The target is a glutaredoxin-like domain (DUF836) from Corynebacterium kutscheri. Its binding site spans several strands, the neighbouring helices and nearby loops, and the binder is an antibody Fv.

Target sequence: MQHIVELMVRETCGSCKRIAEQIRPVIKQYNAIFIIRDVDLDPALSSEFGDRVPVIVVDGEEFACWEVDNNELAQALL

Starting antibody: VH: EVQLVQSGPELKKPGASVKVSCKASGYSLTGDVINWVRQAPGQGLEWMGWIIVFIDERTYADDFKGRFVFSLDTSVSTAYLQISSLKAEDTAVYYCERFSNETNWGQGTLVTVSS VL: DIQVTQSPSSLSASVGDRVTITCITSTDFINELNWYQQKPGKVPKLLISGNDSLEPGVPSRFSGSGSGTDFTLTISSLQPEDVATYYCLQGVILPLTFGQGTKVEIK

Predicted structure:
Amino acid sequence: MQHIVELMVRETCGSCKRIAEQIRPVIKQYNAIFIIRDVDLDPALSSEFGDRVPVIVVDGEEFACWEVDNNELAQALL
Amino acid sequence: EVQLVQSGPELKKPGASVKVSCKASGYSLTGDVINWVRQAPGQGLEWMGWIIVFIDERTYADDFKGRFVFSLDTSVSTAYLQISSLKAEDTAVYYCERFSNETNWGQGTLVTVSS
Amino acid sequence: DIQVTQSPSSLSASVGDRVTITCITSTDFINELNWYQQKPGKVPKLLISGNDSLEPGVPSRFSGSGSGTDFTLTISSLQPEDVATYYCLQGVILPLTFGQGTKVEIK
């Protein structure tokens, strides 16, 4: 099964780019789909995630926010 | 082998509705992402939006919020695009695309809207 | 929305010429582009994924490169069967965005 990793971001979020760069190698290694969503383009996303970006969502379930452990992410993409 | 087979061409009048089907053969859609892409005559490709089947997440590009509705019937492995209140500017080829490990395109469905 | 500016809009070249098509994104946050070929009357076909990964069955004269905001598709030696319109796609940040396309013709 191909996993889907979504990263919830905001244009003004300084750490969002760092987290995206950090997780991209793991996503590529496990051939997952990587999607970035700007929470400010969707009121529902802004309401749910806006105070907590960056948020990593794996297969529709919140996995982590602010920081992420690449080893734990790799386990979720097995 | 995976194939996406779309419904045939449609000729419609302004104000009518159309429903384009995109049937997967050789597998179930439930693990996939289905893109919808529009190409007006002589024009480029335009991303309309997608549906992530497993979590039922639908995203529309701004120009396609409103009259354009994506839906699924997973029991027959078919994705649908419905366009209501058709306008002449909706005349285009509509493609479905499997956005997965191995990308596949439907053959396209020409929708012509003419008085 | 992310802007993707593709250039040139069209080009005409001789068989054997090196052809370069460029896409520039409005943010370096994407850092990943796909390239599609659409021959006249045909459905689009993925050529390059992830900036530089050549899809199976695609001739080795096609290559992709780039990072940050600047991405290129190169045809090292243009062939008659390469007459097509080429599109880049930023396939990471929703809403996804195609470049405007580059129509390639033979002189």

Numbering runs sequentially along each chain. Antibody residues are marked VH or VL, and unmarked residues belong to the target. All structures and effects on binding are a computational model's estimates, not measurements.

At the start, VL V92 and VL L94 in CDR-L3 form backbone hydrogen bonds with I36, while VL F29 lies against V9, C16, K17, A20 and I36. VH W50, VH I52 and VH F99 cover I35, I4 and I33, respectively. Salt bridges join VH E57 to R37, VL D28 to K17 and VL E32 to R24. Each mutant is built on the best design so far, called the parent.

Relative to the parent, VL N31H with VL P95H is predicted to bind far worse. The original residues only graze R24 and L41, respectively, and the mutant cannot be placed reliably on the target, so contacts do not explain the drop. One possibility is that the proline holds CDR-L3 in shape. The parent is kept.

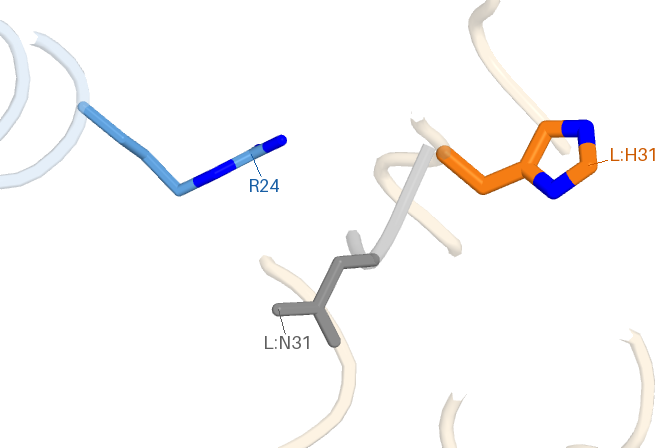
VL N31H near R24, with the old side chain gray, the new one orange and the target blue. In every panel, a dashed line is a polar contact in that particular model; a bond that most other predictions lack is treated as absent in the text.

With VH I52V and VL L94Q in place, the target is predicted to be engaged less well than by the parent. The smaller valine still meets I4. The glutamine keeps the backbone bond to I36 and the contact with I35, but no longer rests against R37. Leucine may better suit the hydrocarbon stem of that arginine, although either mutation could be responsible. Both are dropped.

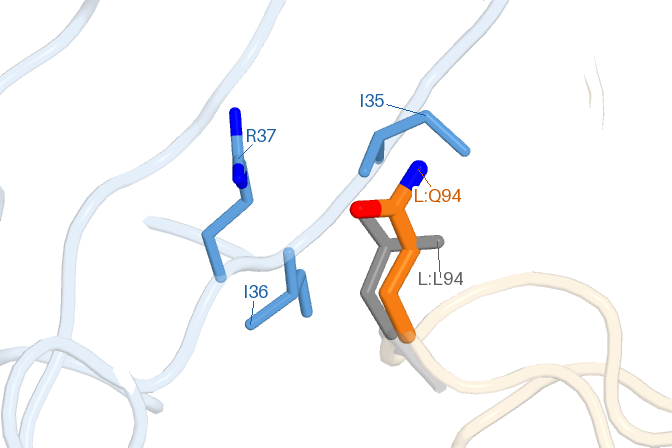
VL L94Q beside I35, I36 and R37.

Here's what VH G31N and VH F54H do to this binder: they raise its predicted affinity. In CDR-H2, the phenylalanine hardly reaches D59, whereas the histidine hydrogen-bonds to it and packs against both D59 and I4. A ring that can donate a hydrogen bond plausibly suits this mix of acidic and hydrophobic surface. The asparagine adds a faint touch on M1 and Q2, while VL F29 loses V9. Both mutations enter the parent and share the credit.

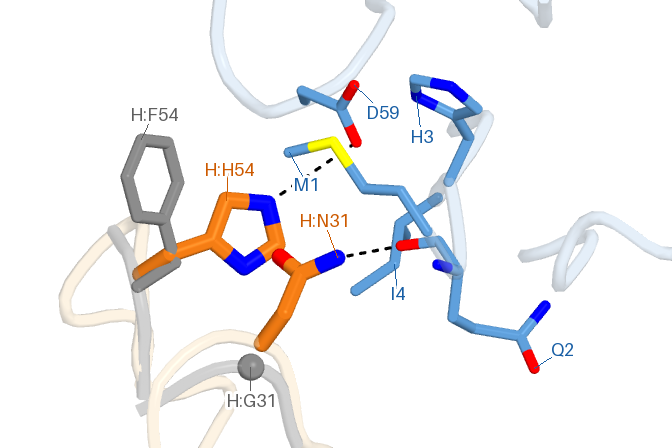
VH F54H and VH G31N with M1, Q2, I4 and D59.

Compared with this new parent, the mutant carrying VL F29K, VL I93L and VL L94A is expected to bind worse. The lysine trades packing on C16, K17 and I36 for a salt bridge to E11. VL L93 still meets I36, but the alanine gives up I35, R37 and the backbone bond to I36. The new charge pair apparently cannot repay so much lost packing, and the parent stays.

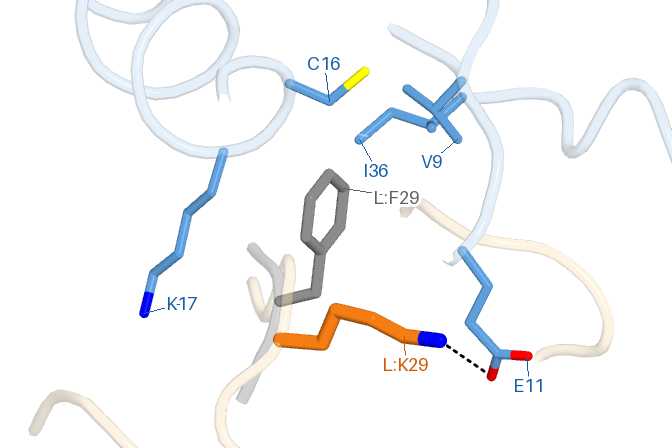
VL F29K among V9, E11, C16, K17 and I36.

With VL F29Y and VL P95L in place, modelled binding is far weaker. The tyrosine leaves C16, K17 and I36 for V9 and E11, hydrogen-bonding to the backbone of R10 and C13, and the salt bridge from VL D28 to K17 disappears. The leucine makes no lasting contact. A repositioned ring, a CDR-L3 deprived of its proline, or both may be to blame. Neither mutation is kept.

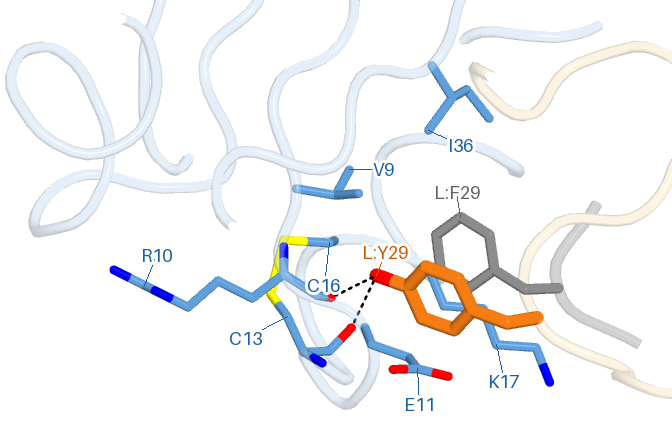
VL F29Y with V9, R10, E11, C13, C16, K17 and I36.

Here's what VH E57D and VL V92L do: they leave predicted affinity about the same. The aspartate, like the glutamate, pairs with R37 while sitting near the like-charged E6. The leucine reproduces the valine's packing on F34 and I36 and its backbone bond. Both mutations conserve the chemistry, which fits the outcome, though VL D28 loses its bridge to K17. The parent is unchanged.

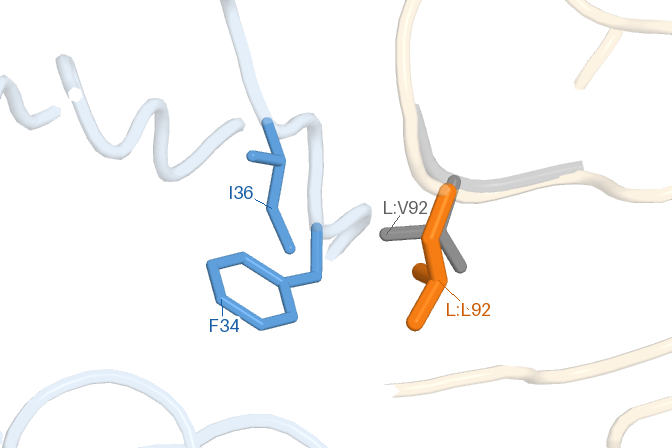
VL V92L next to F34 and I36.

Relative to the parent, the combination of VH I55L, VL F29L and VL L94K is predicted to bind far worse. VH L55 still touches G60, but VL L29 retains only K17 among the ring's partners. The lysine keeps its backbone bond to I36, yet loses I35 and brings a positive charge up against R37, where repulsion is likely. Elsewhere, VH N101 stops hydrogen-bonding to Q2. The mutant is discarded.

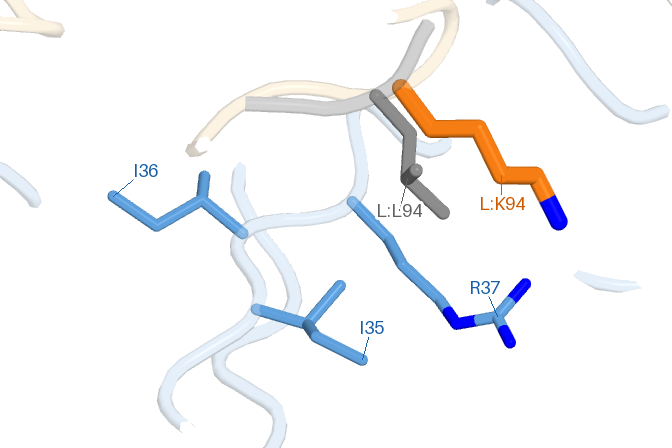
VL L94K alongside I35, I36 and R37.

With VH E57L and VL I30V in place, the target is expected to be held far less tightly. Removing the glutamate relieves the like-charge contact with E6 but also removes the salt bridge to R37, which may matter more. In CDR-L1, the valine gives up the isoleucine's packing on A20, E21 and I36 and makes a backbone hydrogen bond to R24. VL V92 also loses F34. The parent stands.

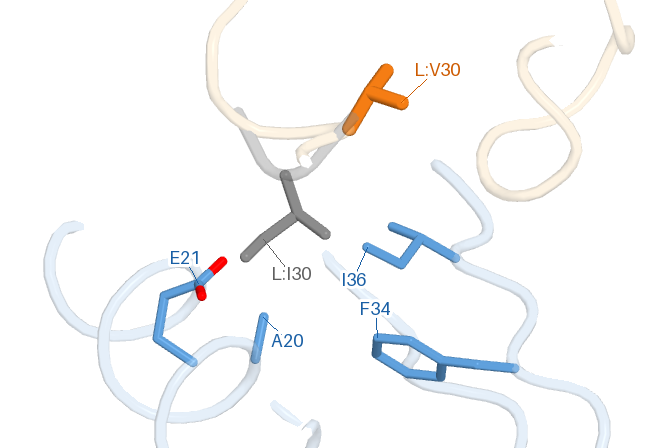
VL I30V with A20, E21, F34 and I36.

Here's what VH H54L and VL V92D do: they sharply lower predicted affinity. The leucine stays against D59 but cannot hydrogen-bond to it, and it loses I4. The aspartate preserves the backbone bond to I36 while losing F34. Placing a carboxylate on this hydrophobic patch probably costs it favorable interactions with water. Neither mutation goes forward.

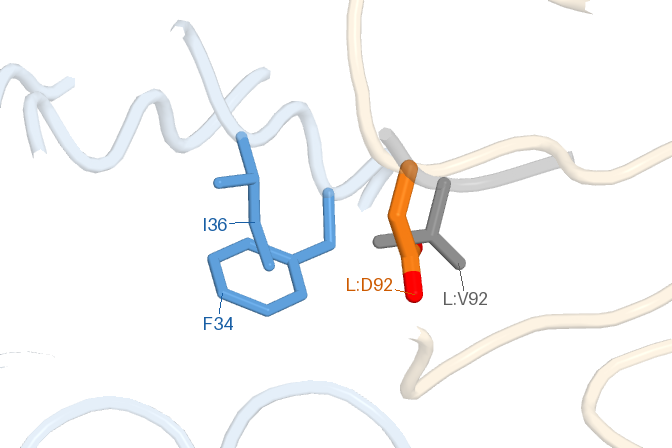
VL V92D beside F34 and I36.

Against the parent, VL D28S with VL F29W is expected to bind worse. The tryptophan keeps the phenylalanine's partners and adds V9 and A20, while the serine forfeits the salt bridge to K17. More contact therefore does not guarantee a better prediction: the lost charge may outweigh it, or the larger ring may fit less comfortably. Both are set aside.

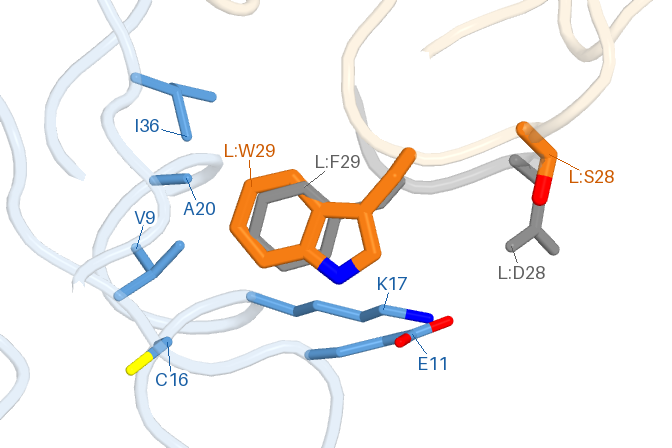
VL F29W and VL D28S with V9, C16, K17, A20 and I36.

With VH E57L and VL E32S in place, computed binding is far weaker than the parent's. The leucine has no stable partner and the serine only brushes R24, so the salt bridges to R37 and R24 are both gone. Both mutants containing VH E57L fare badly, suggesting that R37 needs an acidic partner, though neither tests that mutation alone. The parent is retained.

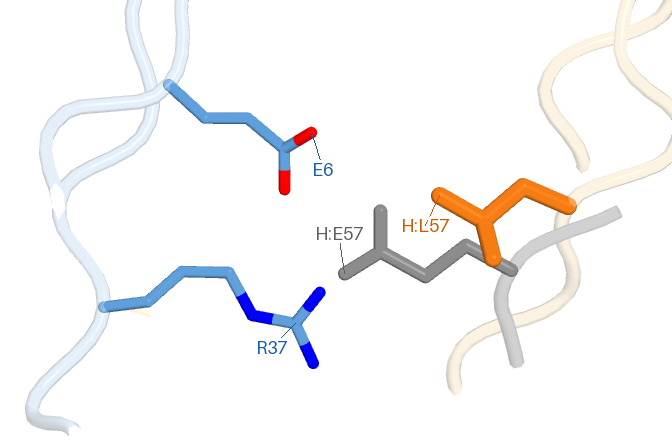
VH E57L near E6 and R37.

Here's what VH H54Y, VL E32V and VL L94S do: they lower predicted affinity. The tyrosine touches D59 without the histidine's hydrogen bond or its contact with I4. The valine cannot form a salt bridge with R24, and the serine keeps the backbone bond to I36 but sheds I35 and R37. Gains elsewhere, including a hydrogen bond from VH N31 to D59, seem insufficient, and the mutant is dropped.

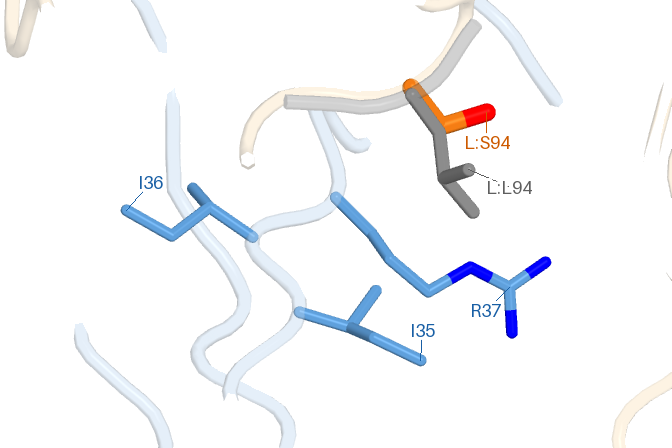
VL L94S with I35, I36 and R37.

Relative to the parent, VL N51D with VL V92L is predicted to bind better. In CDR-L2, an asparagine with no regular partner becomes an aspartate that joins VL E32 in pairing with R24. The leucine keeps the valine's contacts, and VL D28 exchanges its bridge to K17 for a backbone hydrogen bond. Since VL V92L appeared earlier in a neutral mutant, the added salt bridge is the likelier explanation, though it is not tested alone. Both mutations join the parent.

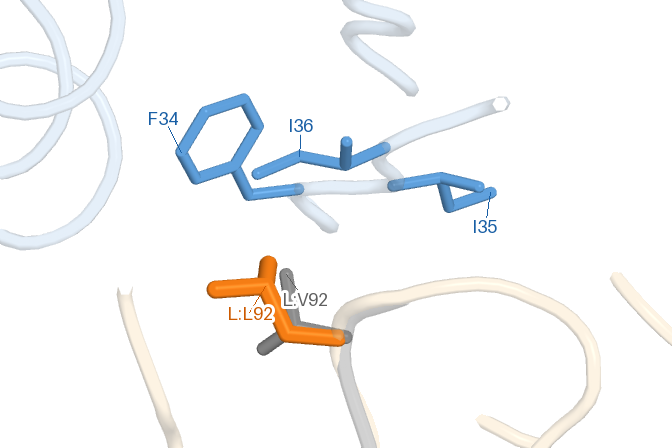
VL V92L against F34, I35 and I36.

With VH D32S, VH H54Y and VH N101P in place, the target is predicted to be engaged better than by that parent. Where the histidine lies on I4 and D59, the tyrosine covers M1 and I4 and hydrogen-bonds to the backbone of Q2. The proline gives up hydrogen bonds to Q2 and the target's N31, but VH S100 now bonds to Q2. VH position 32 makes no steady contact before or after. The same tyrosine sat differently in an earlier, less favorable mutant, so its value may depend on the accompanying mutations. All three are carried forward.

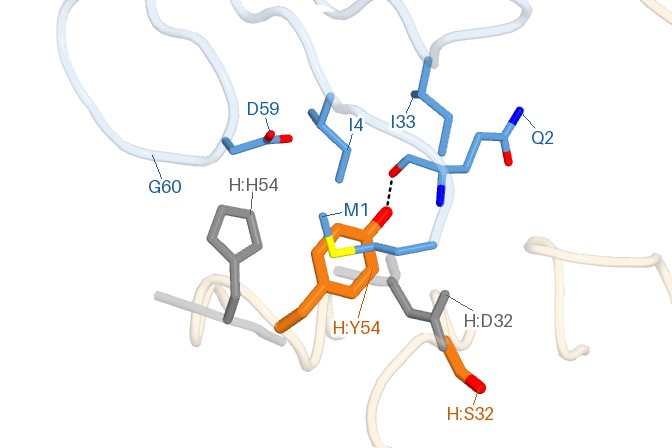
VH H54Y and VH D32S with M1, Q2, I4, I33 and D59.

Here's what VH E57D, VL F29K and VL I93L do: they reduce predicted affinity. The aspartate keeps the bridge to R37 and escapes E6, VH T59 gains a hydrogen bond to R37, and the leucine still meets I36. The lysine again abandons C16, K17 and I36 for E11, making the missing aromatic ring the likeliest cause. The parent stays.

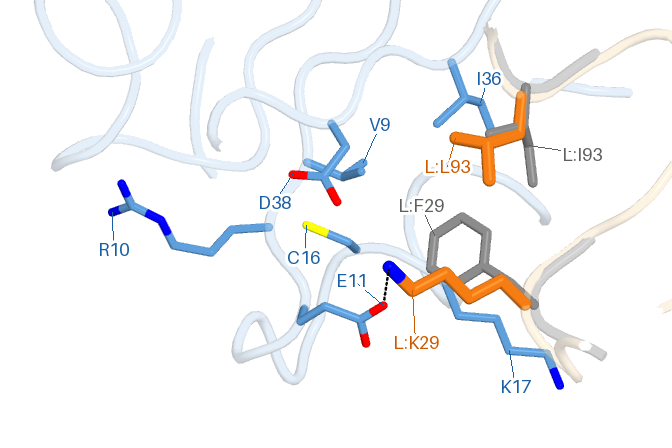
VL F29K and VL I93L with E11, C16, K17 and I36.

The best design carries VH G31N, VH D32S, VH F54Y, VH N101P, VL N51D and VL V92L. It is predicted to bind far better than the starting antibody, with a confidently modelled interface.

Final antibody: VH: EVQLVQSGPELKKPGASVKVSCKASGYSLTNSVINWVRQAPGQGLEWMGWIIVYIDERTYADDFKGRFVFSLDTSVSTAYLQISSLKAEDTAVYYCERFSPETNWGQGTLVTVSS VL: DIQVTQSPSSLSASVGDRVTITCITSTDFINELNWYQQKPGKVPKLLISGDDSLEPGVPSRFSGSGSGTDFTLTISSLQPEDVATYYCLQGLILPLTFGQGTKVEIK

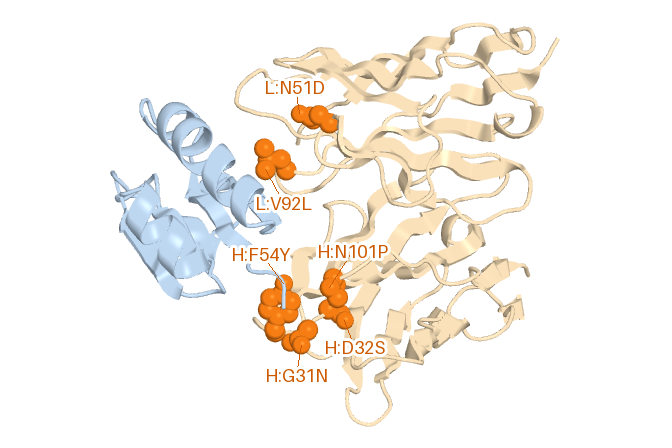
The final complex, with the target pale blue, the antibody pale orange and side chains that differ from the start as orange spheres.

For this target, the predictions favor a hydrophobic centre along the strand from I33 to R37. VL positions 92 and 94 bond to the backbone of I36, with valine or leucine preferred at the first and leucine at the second. VL I93, VH W50 and VH F99 add nonpolar cover, while VL F29 and VL I30 extend it onto the helix. Around this centre, the predictions favor acids at VH 57 for R37 and at VL 32 and VL 51 for R24, plus a hydrogen-bonding ring at VH 54 near the target's N terminus.

They disfavor removing those acids, replacing VL F29 or VL P95, shrinking VL L94, or putting an acid at VL 92 or a base beside R37. Because every mutant combines mutations, these preferences for individual positions remain inferences.